Engineer: The target is a bacterial anti-sigma factor: MVQQNSEEIRLRLPAMHEYGSIARVAAASLAIRLEFSFREVEDLRLAVDEAMIALLGREPAGGHLTARYRLLAGALGFEAVVDFEDGRRAPSEESAERFALLVDGLVDEYEVEAGSNRISLMKTHRTD

The starting minibinder is: MELEILLEEVNENGKLVFAEEIDDDFLAAVVIDKDGNIYGFLLEKNDDGEWTVVAELEASSYDEEIVKLILEEFKDIVKELKNQ

Structure prediction before any mutation:
């Protein structure tokens, strides 16, 4: 049984870069349902795509990535956590810096730390 | 793993709403459990002819529009995966 005052959607993917776009597609679909503007959806898509790039890289390693989407009043929260079978840690320092540079200004909040295996962000829907 | 065995494990706890072969190599299934949670599975056929789960989606609420959304998302995802 689940909460009645918010929605949470969970997506579990193999930890491989070719599946990273699934998280972006899901984020865009949810943002459209929350009536985000075209620009807000585009900014969110880019931010989620960059999060997947930072966490998944291009070196396959087995394991899974779990993405959680929280549908909030006027906002969409996104968190991705990767668990590699070989114990690899992501993002690298370089990837974490690239992520922060690219998504700063696209979303309202984000968290990224090298080696944490986790990235989170939140995009707010603006209505004047 | 055989698709029917996978679906039996899911069906023990809920009701299969939808199953569709999207492509020769991809299959989508949607299940609603008795508590109203929605589970979506996207399966890919590997080189040995076995189906493996490549994406699982779980939502905490049931809505016929959400079922339709899940199907369209899986179809778009398959297009994206095949274009990579």
């Amino acid at each position: 049984m689940v909460q009645q005052n918010s929605e949470e959607i969970r997506l579990r993917l193999p930890a491989m870069h070719e599946y990273g776009s699934i998280a972006r597609v899901a984020a865009a679909s949810l943002a459209i349902r929350l009536e985000f503007s075209f620009r807000e959806v585009e900014d969110l898509r880019l931010a989620v795509d960059e999060a997947m790039i930072a966490l998944l890289g291009r070196e396959p390693a087995g394991g899974h990535l779990t993405a959680r989407y929280r549908l909030l009043a006027g906002a969409l929260g996104f968190e991705a956590v990767v668990d590699f079978e070989d114990g690899r840690r992501a993002p690298s320092e370089e990837s974490a810096e690239r992520f922060a540079l690219l998504v700063d200004g696209l979303v309202d909040e984000y968290e990224v730390e090298a080696g944490s295996n986790r990235i989170s962000l939140m995009k707010t829907h603006r209505t004047d | 793993m055989e698709l029917e065995i996978l679906l039996e494990e899911v069906n023990e706890n809920g009701k299969l709403v939808f199953a569709e072969e999207i492509d020769d190599d991809f299959l989508a299934a949607v299940v609603i459990d008795k508590d109203g949670n929605i589970y979506g599975f996207l399966l890919e056929k590997n080189d040995d002819g076995e189906w493996t789960v490549v994406a699982e989606l779980e939502a905490s609420s049931y809505d016929e529009e959400i079922v339709k959304l899940i199907l369209e998302e899986f179809k778009d995802i398959v297009k994206e995966l095949k274009n990579q």

Analyst: All structures and binding effects here are computational predictions, with no experimental measurements behind them.

Engineer: Would a binder with E56A and E58Q outcompete the starting design?

Analyst: No, it is predicted to lose. Binder Glu56 and Glu58 pair backbone to backbone with target Arg12 and Arg10, and Glu58 forms a salt bridge with Arg10. The variant has no reliable pose. Removing negative charge beside arginines may be responsible, but the two effects cannot be separated.

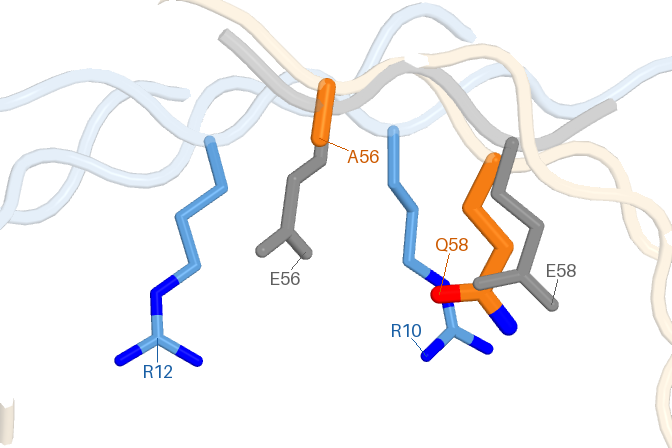
E56A and E58Q by target Arg10 and Arg12, with old side chains gray, new ones orange and target residues blue. Each close-up shows one of several predicted models, with close polar atoms joined by dashes; some don't hold up in repeat predictions, and the text doesn't count them.

Engineer: Would V54I with L81F make a stronger or a weaker candidate?

Analyst: Weaker, by prediction. Binder Val54 rests against target Tyr19, and binder Leu81 grazes target Ile22. With both enlarged, the binder cannot be placed confidently, perhaps through crowding.

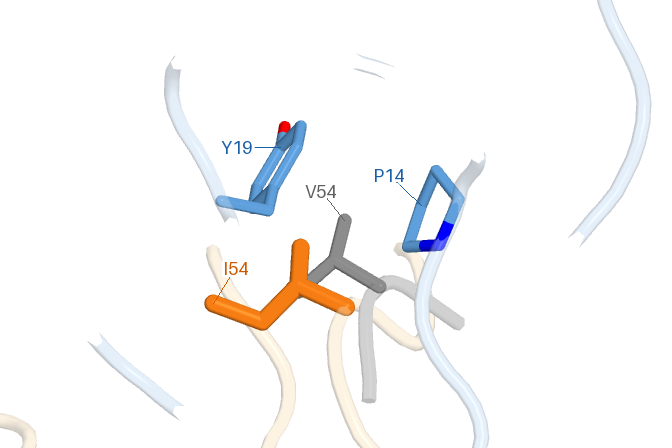
V54I beside target Pro14 and Tyr19.

Engineer: Should V54Y be considered a gain-of-binding replacement?

Analyst: No, it loses predicted binding. Valine's contact with target Tyr19 gives way to an uncertain pose, suggesting that an aromatic ring is too bulky here.

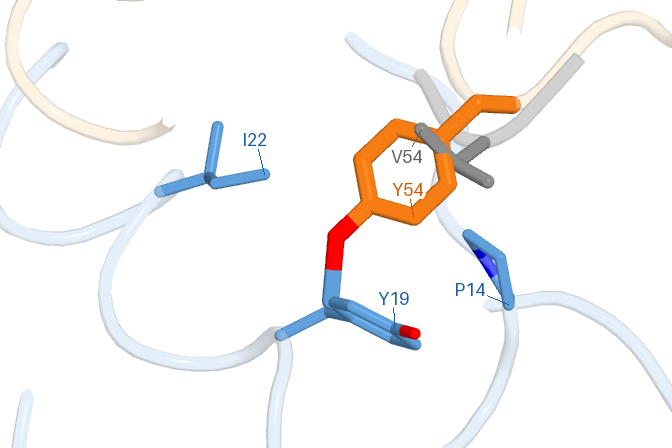
V54Y with target Pro14, Tyr19 and Ile22.

Engineer: Does A55T leave the target bound more firmly?

Analyst: No, less firmly in the model. Binder Ala55 lightly touches target Leu11, Arg12, Leu13 and Ile22. Threonine yields no dependable pose; its branched, polar side chain may suit this mostly nonpolar spot poorly.

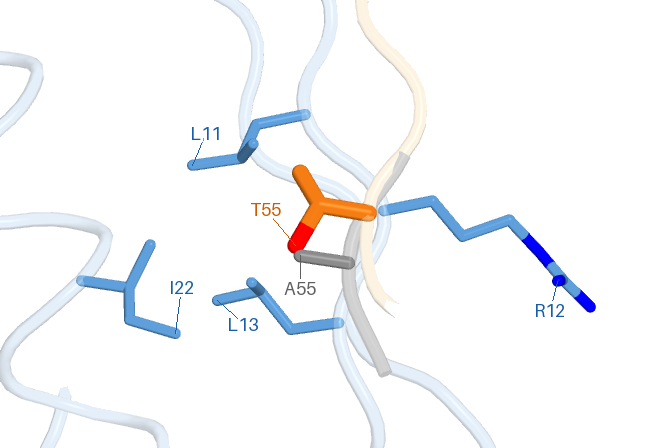
A55T among target Leu11, Arg12, Leu13 and Ile22.

Engineer: Would I66D outcompete the running best?

Analyst: Plausibly not; they are predicted to be evenly matched. Either side chain only brushes target Arg33. The pose shifts, bringing binder Tyr62 against target Ile9 and Arg33, without net benefit.

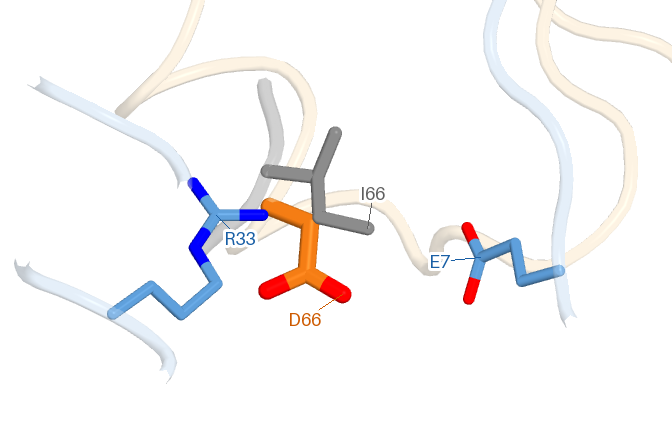
I66D with target Glu7 and Arg33.

Engineer: Would V54A be stronger or weaker?

Analyst: Neither; predicted binding seems equivalent. Alanine trades packing against target Tyr19 for glancing contacts with it and its neighbours, so valine's packing appears dispensable. The starting design remains the running best.

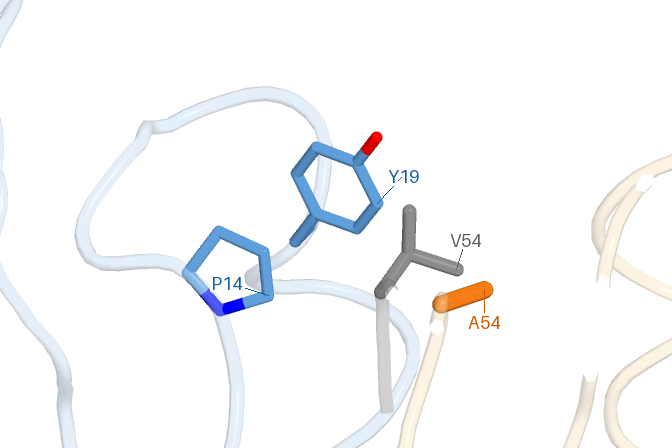
V54A beside target Pro14 and Tyr19.

Engineer: Does a round combining A28M and D63R gain binding?

Analyst: Yes, the predicted gain is large, and both are kept. Binder Asp63 has no stable target contact, whereas Arg63 forms a salt bridge with target Glu7. Binder Glu65 also gains a bridge to target Arg33, while binder Glu58 and Leu69 settle against target Arg10 and Leu30, respectively. Charge pairing is a plausible cause, but binder position 28, though lacking steady target contact before or after, could help indirectly.

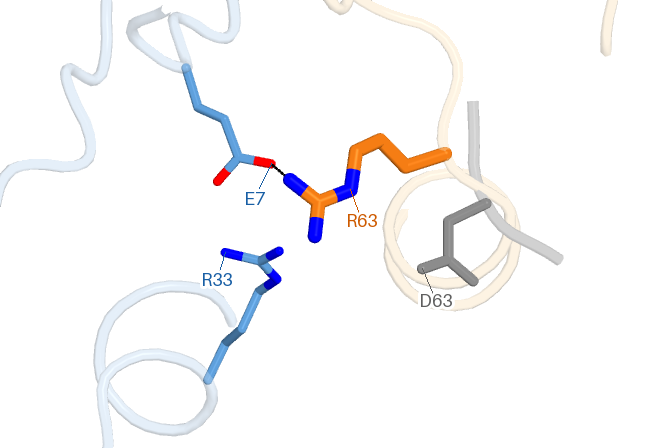
D63R with target Glu7 and Arg33.

Engineer: I'm curious whether L69F holds the target more firmly.

Analyst: Yes, more firmly by prediction, so it carries forward. Leucine lies against target Leu30, phenylalanine against target Ser29. Binder Ile66 now meets target Ile9 and Arg33, and binder Ile70 takes over from Glu73 against target Ala26. The larger ring may seat the two helices better.

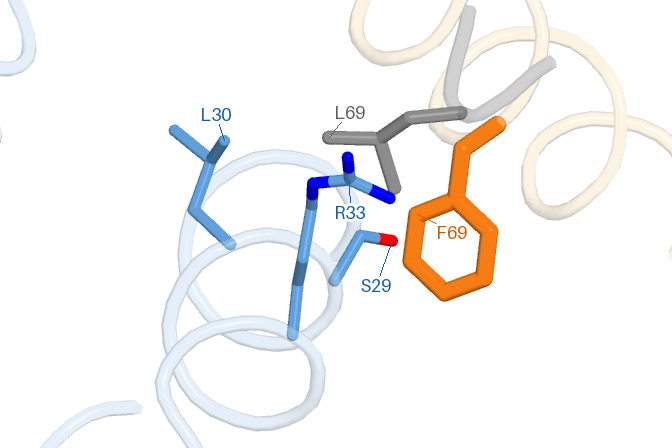
L69F by target Ser29, Leu30 and Arg33.

Engineer: Would L42F with E44Y outcompete the running best?

Analyst: No, it is expected to lose heavily. Binder Leu42 skims target Ile22, and binder Glu44 hydrogen-bonds to target Tyr19; neither aromatic replacement keeps a lasting contact. Other losses include binder Glu80's salt bridge to target Arg24. The hydrogen bond may matter, though this round does not isolate it.

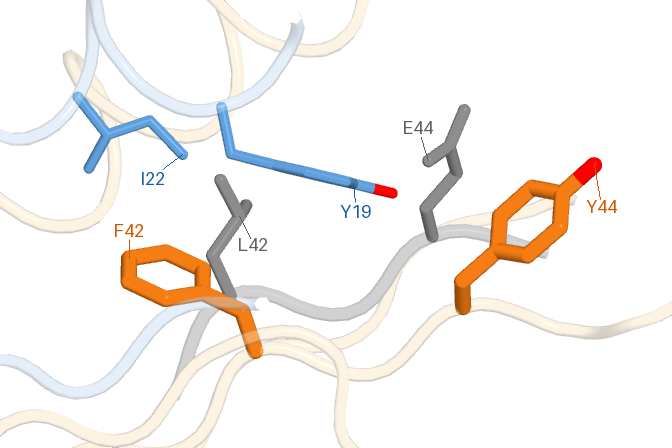
L42F and E44Y with target Tyr19 and Ile22.

Engineer: Would V54I with R63H be stronger or weaker?

Analyst: Stronger, the predictions suggest, and both are kept. Binder Ile54 preserves valine's contact with target Tyr19, while binder His63 gives up the bridge to target Glu7. Binder Glu56 gains a salt bridge with target Arg12, and binder Ser60 a backbone hydrogen bond with target Glu8, as helix contacts rearrange. Better strand pairing may outweigh the losses, but neither replacement earns sole credit.

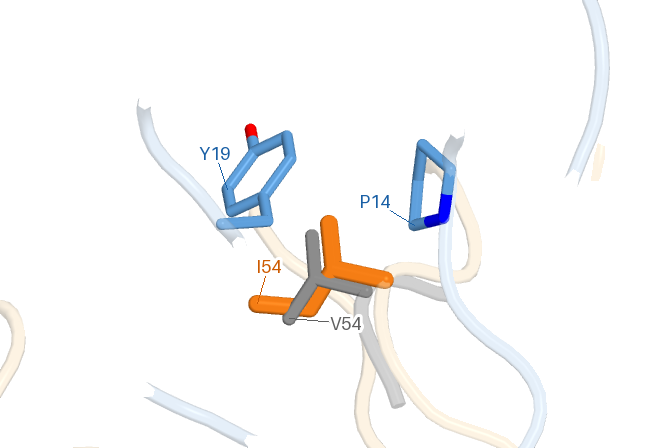
V54I next to target Pro14 and Tyr19.

Engineer: Should E80Y count as a gain of binding?

Analyst: No, computed binding falls, and it is dropped. Binder Glu80 touches target Ser21 and Val25 and pairs with target Arg24. Tyrosine holds none of these contacts, and the pose moves, plausibly because a charged anchor is gone.

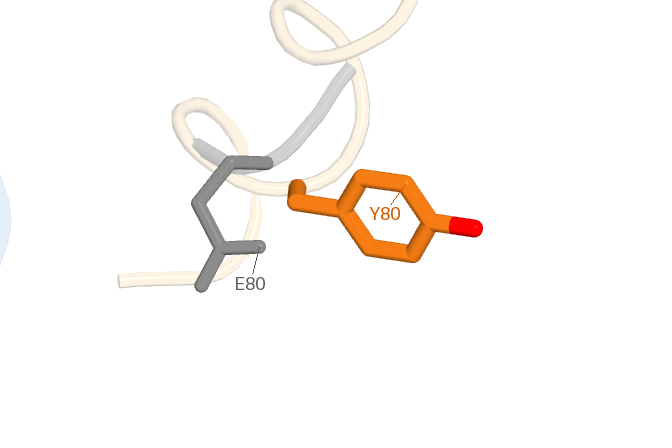
E80Y, with the old binder laid onto the new pose and no target residue near enough to draw.

Engineer: Does S61P leave the target bound more firmly?

Analyst: No, about as firmly in the model, so serine stays. It rests against target Glu7, which proline only grazes, suggesting that this loop contact contributes little.

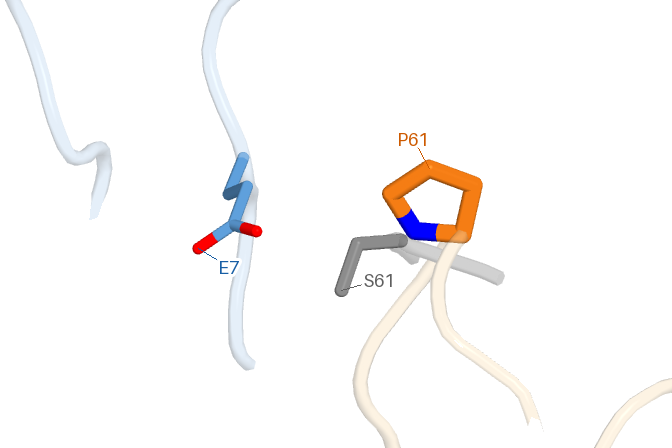
S61P beside target Glu7.

Engineer: Would I66D outcompete the present running best?

Analyst: Yes, it is predicted to, and it is kept. Binder Ile66 has no steady contact in this design, whereas Asp66 nestles against target Ile9, Leu30 and Arg33, forming a salt bridge with the arginine. Binder His63 gains a hydrogen bond to the backbone of target Glu7, although the recently gained Glu56 and Ser60 bonds disappear. The same replacement is neutral in the starting design, so the intervening changes probably position its charge usefully.

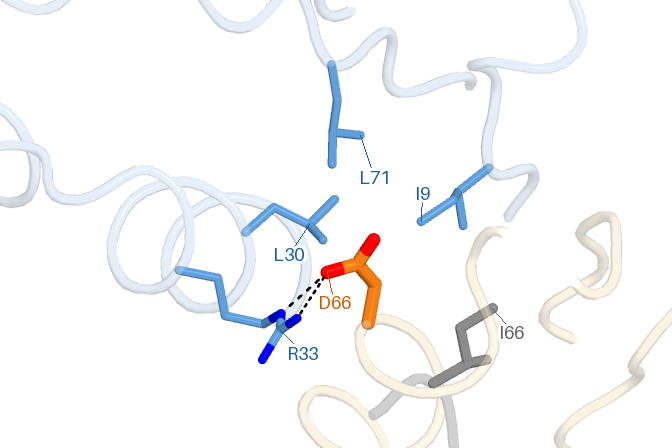
I66D with target Ile9, Leu30 and Arg33, the old binder laid onto the new pose.

Engineer: Would H63R make a stronger or a weaker candidate?

Analyst: Far weaker, by prediction, so histidine stays. Arginine loses the hydrogen bond and the packing against target Glu7 and Ile9, and binder Asp66 loses hold of target Ile9 and Leu30. Arginine's earlier salt bridge does not return, suggesting that binder positions 63 and 66 depend on each other.

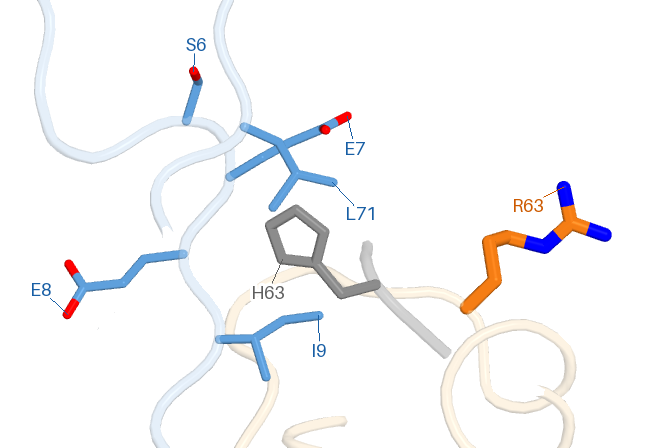
H63R by target Ser6, Glu7, Glu8 and Ile9.

Engineer: Is I77Y a gain-of-binding replacement?

Analyst: No, it is predicted to be neutral and is not kept. Isoleucine contacts target Ile22 and Val25; tyrosine keeps Val25 and hydrogen-bonds to target Ser21. Binder Glu80 loses its bridge to target Arg24, possibly cancelling any benefit.

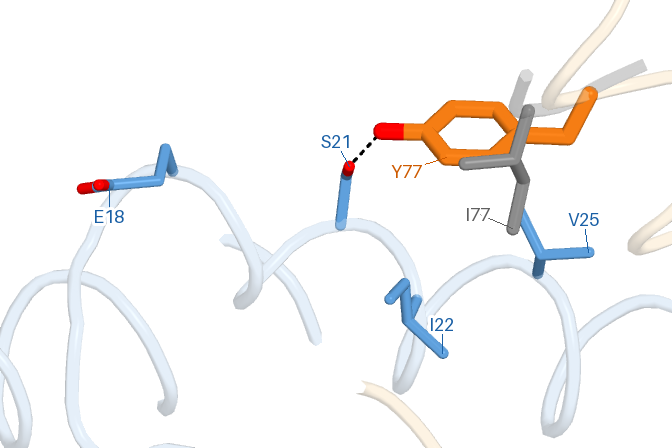
I77Y among target Glu18, Ser21, Ile22 and Val25.

Engineer: Does V30I hold the target more firmly?

Analyst: No, modelled binding is about as firm, so valine stays. Neither side chain engages the target consistently.

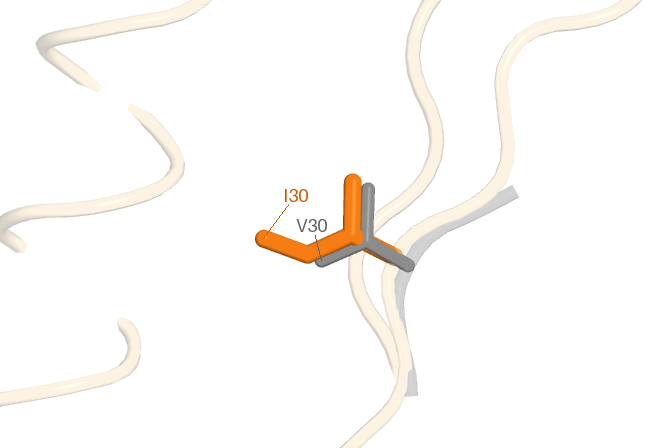
V30I, with no target residue close enough to draw.

Engineer: Would A55K with I77M outcompete the running best?

Analyst: No, it is predicted to lose by a wide margin. Binder Ala55 and Ile77 both press against target Ile22, with Ile77 also reaching target Val25. No trustworthy pose emerges for the variant. A long, charged lysine probably fits alanine's space badly, though methionine may contribute.

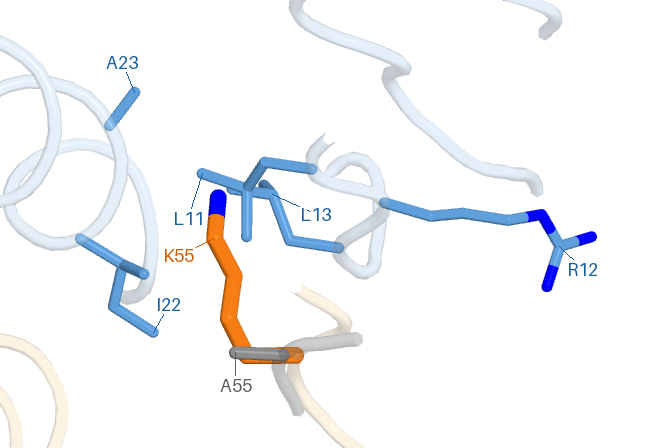
A55K by target Leu11, Leu13 and Ile22, the variant laid onto the earlier design's pose.

Engineer: Would D48N be stronger or weaker?

Analyst: Neither; it seems equivalent in the predictions, so aspartate stays. Neither residue makes a persistent target contact. Binder His63 loses its hydrogen bond to target Glu7, which the local contacts do not explain.

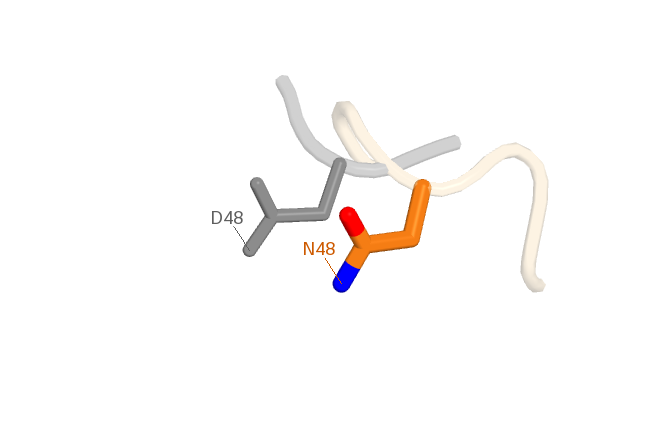
D48N, with no target residue within drawing distance.

Engineer: Which design is best overall?

Analyst: The one carrying A28M, V54I, D63H, I66D and L69F relative to the start. It is predicted to bind far better, with a confidently modelled interface: MELEILLEEVNENGKLVFAEEIDDDFLMAVVIDKDGNIYGFLLEKNDDGEWTVIAELEASSYHEEDVKFILEEFKDIVKELKNQ

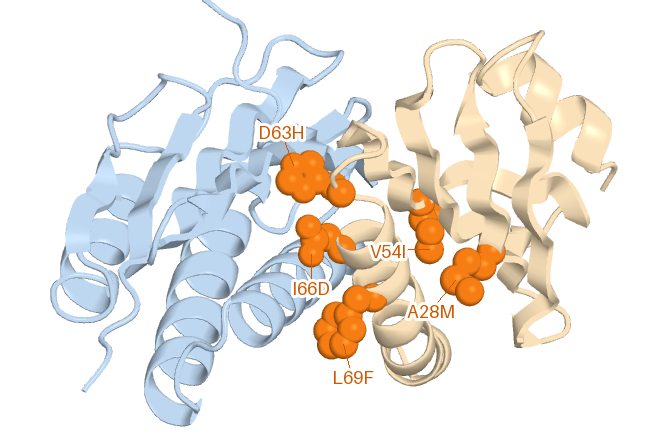
The final complex, with the target pale blue, the binder pale orange and side chains that differ from the start as orange spheres.

Engineer: What does this target want from a binder?

Analyst: The predictions favor a binder strand pairing with the target's backbone at Arg10 and Arg12, with glutamates at binder positions 56 and 58. Nonpolar binder Leu57 and Ala59 cover target Leu11 and Ile9. Near target Tyr19 and Ile22, they favor a modest aliphatic side chain at binder position 54, alanine at 55 and probably a hydrogen-bonding glutamate at 44.

Along the binder's helix, they favor hydrophobic Phe69, Ile70, Phe74 and Ile77 against the target's helix, flanked by acidic Asp66 and Glu80 for target Arg33 and Arg24. With Asp66 present, binder position 63 prefers histidine, which reaches target Glu7 and Ile9.

In the binder, they disfavor tyrosine at 54 or 80, threonine at 55, and Arg63 alongside Asp66. Lysine at 55, aromatics at 42 and 44, and removing the charges at 56 and 58 also look unfavorable, though that evidence comes only from paired replacements.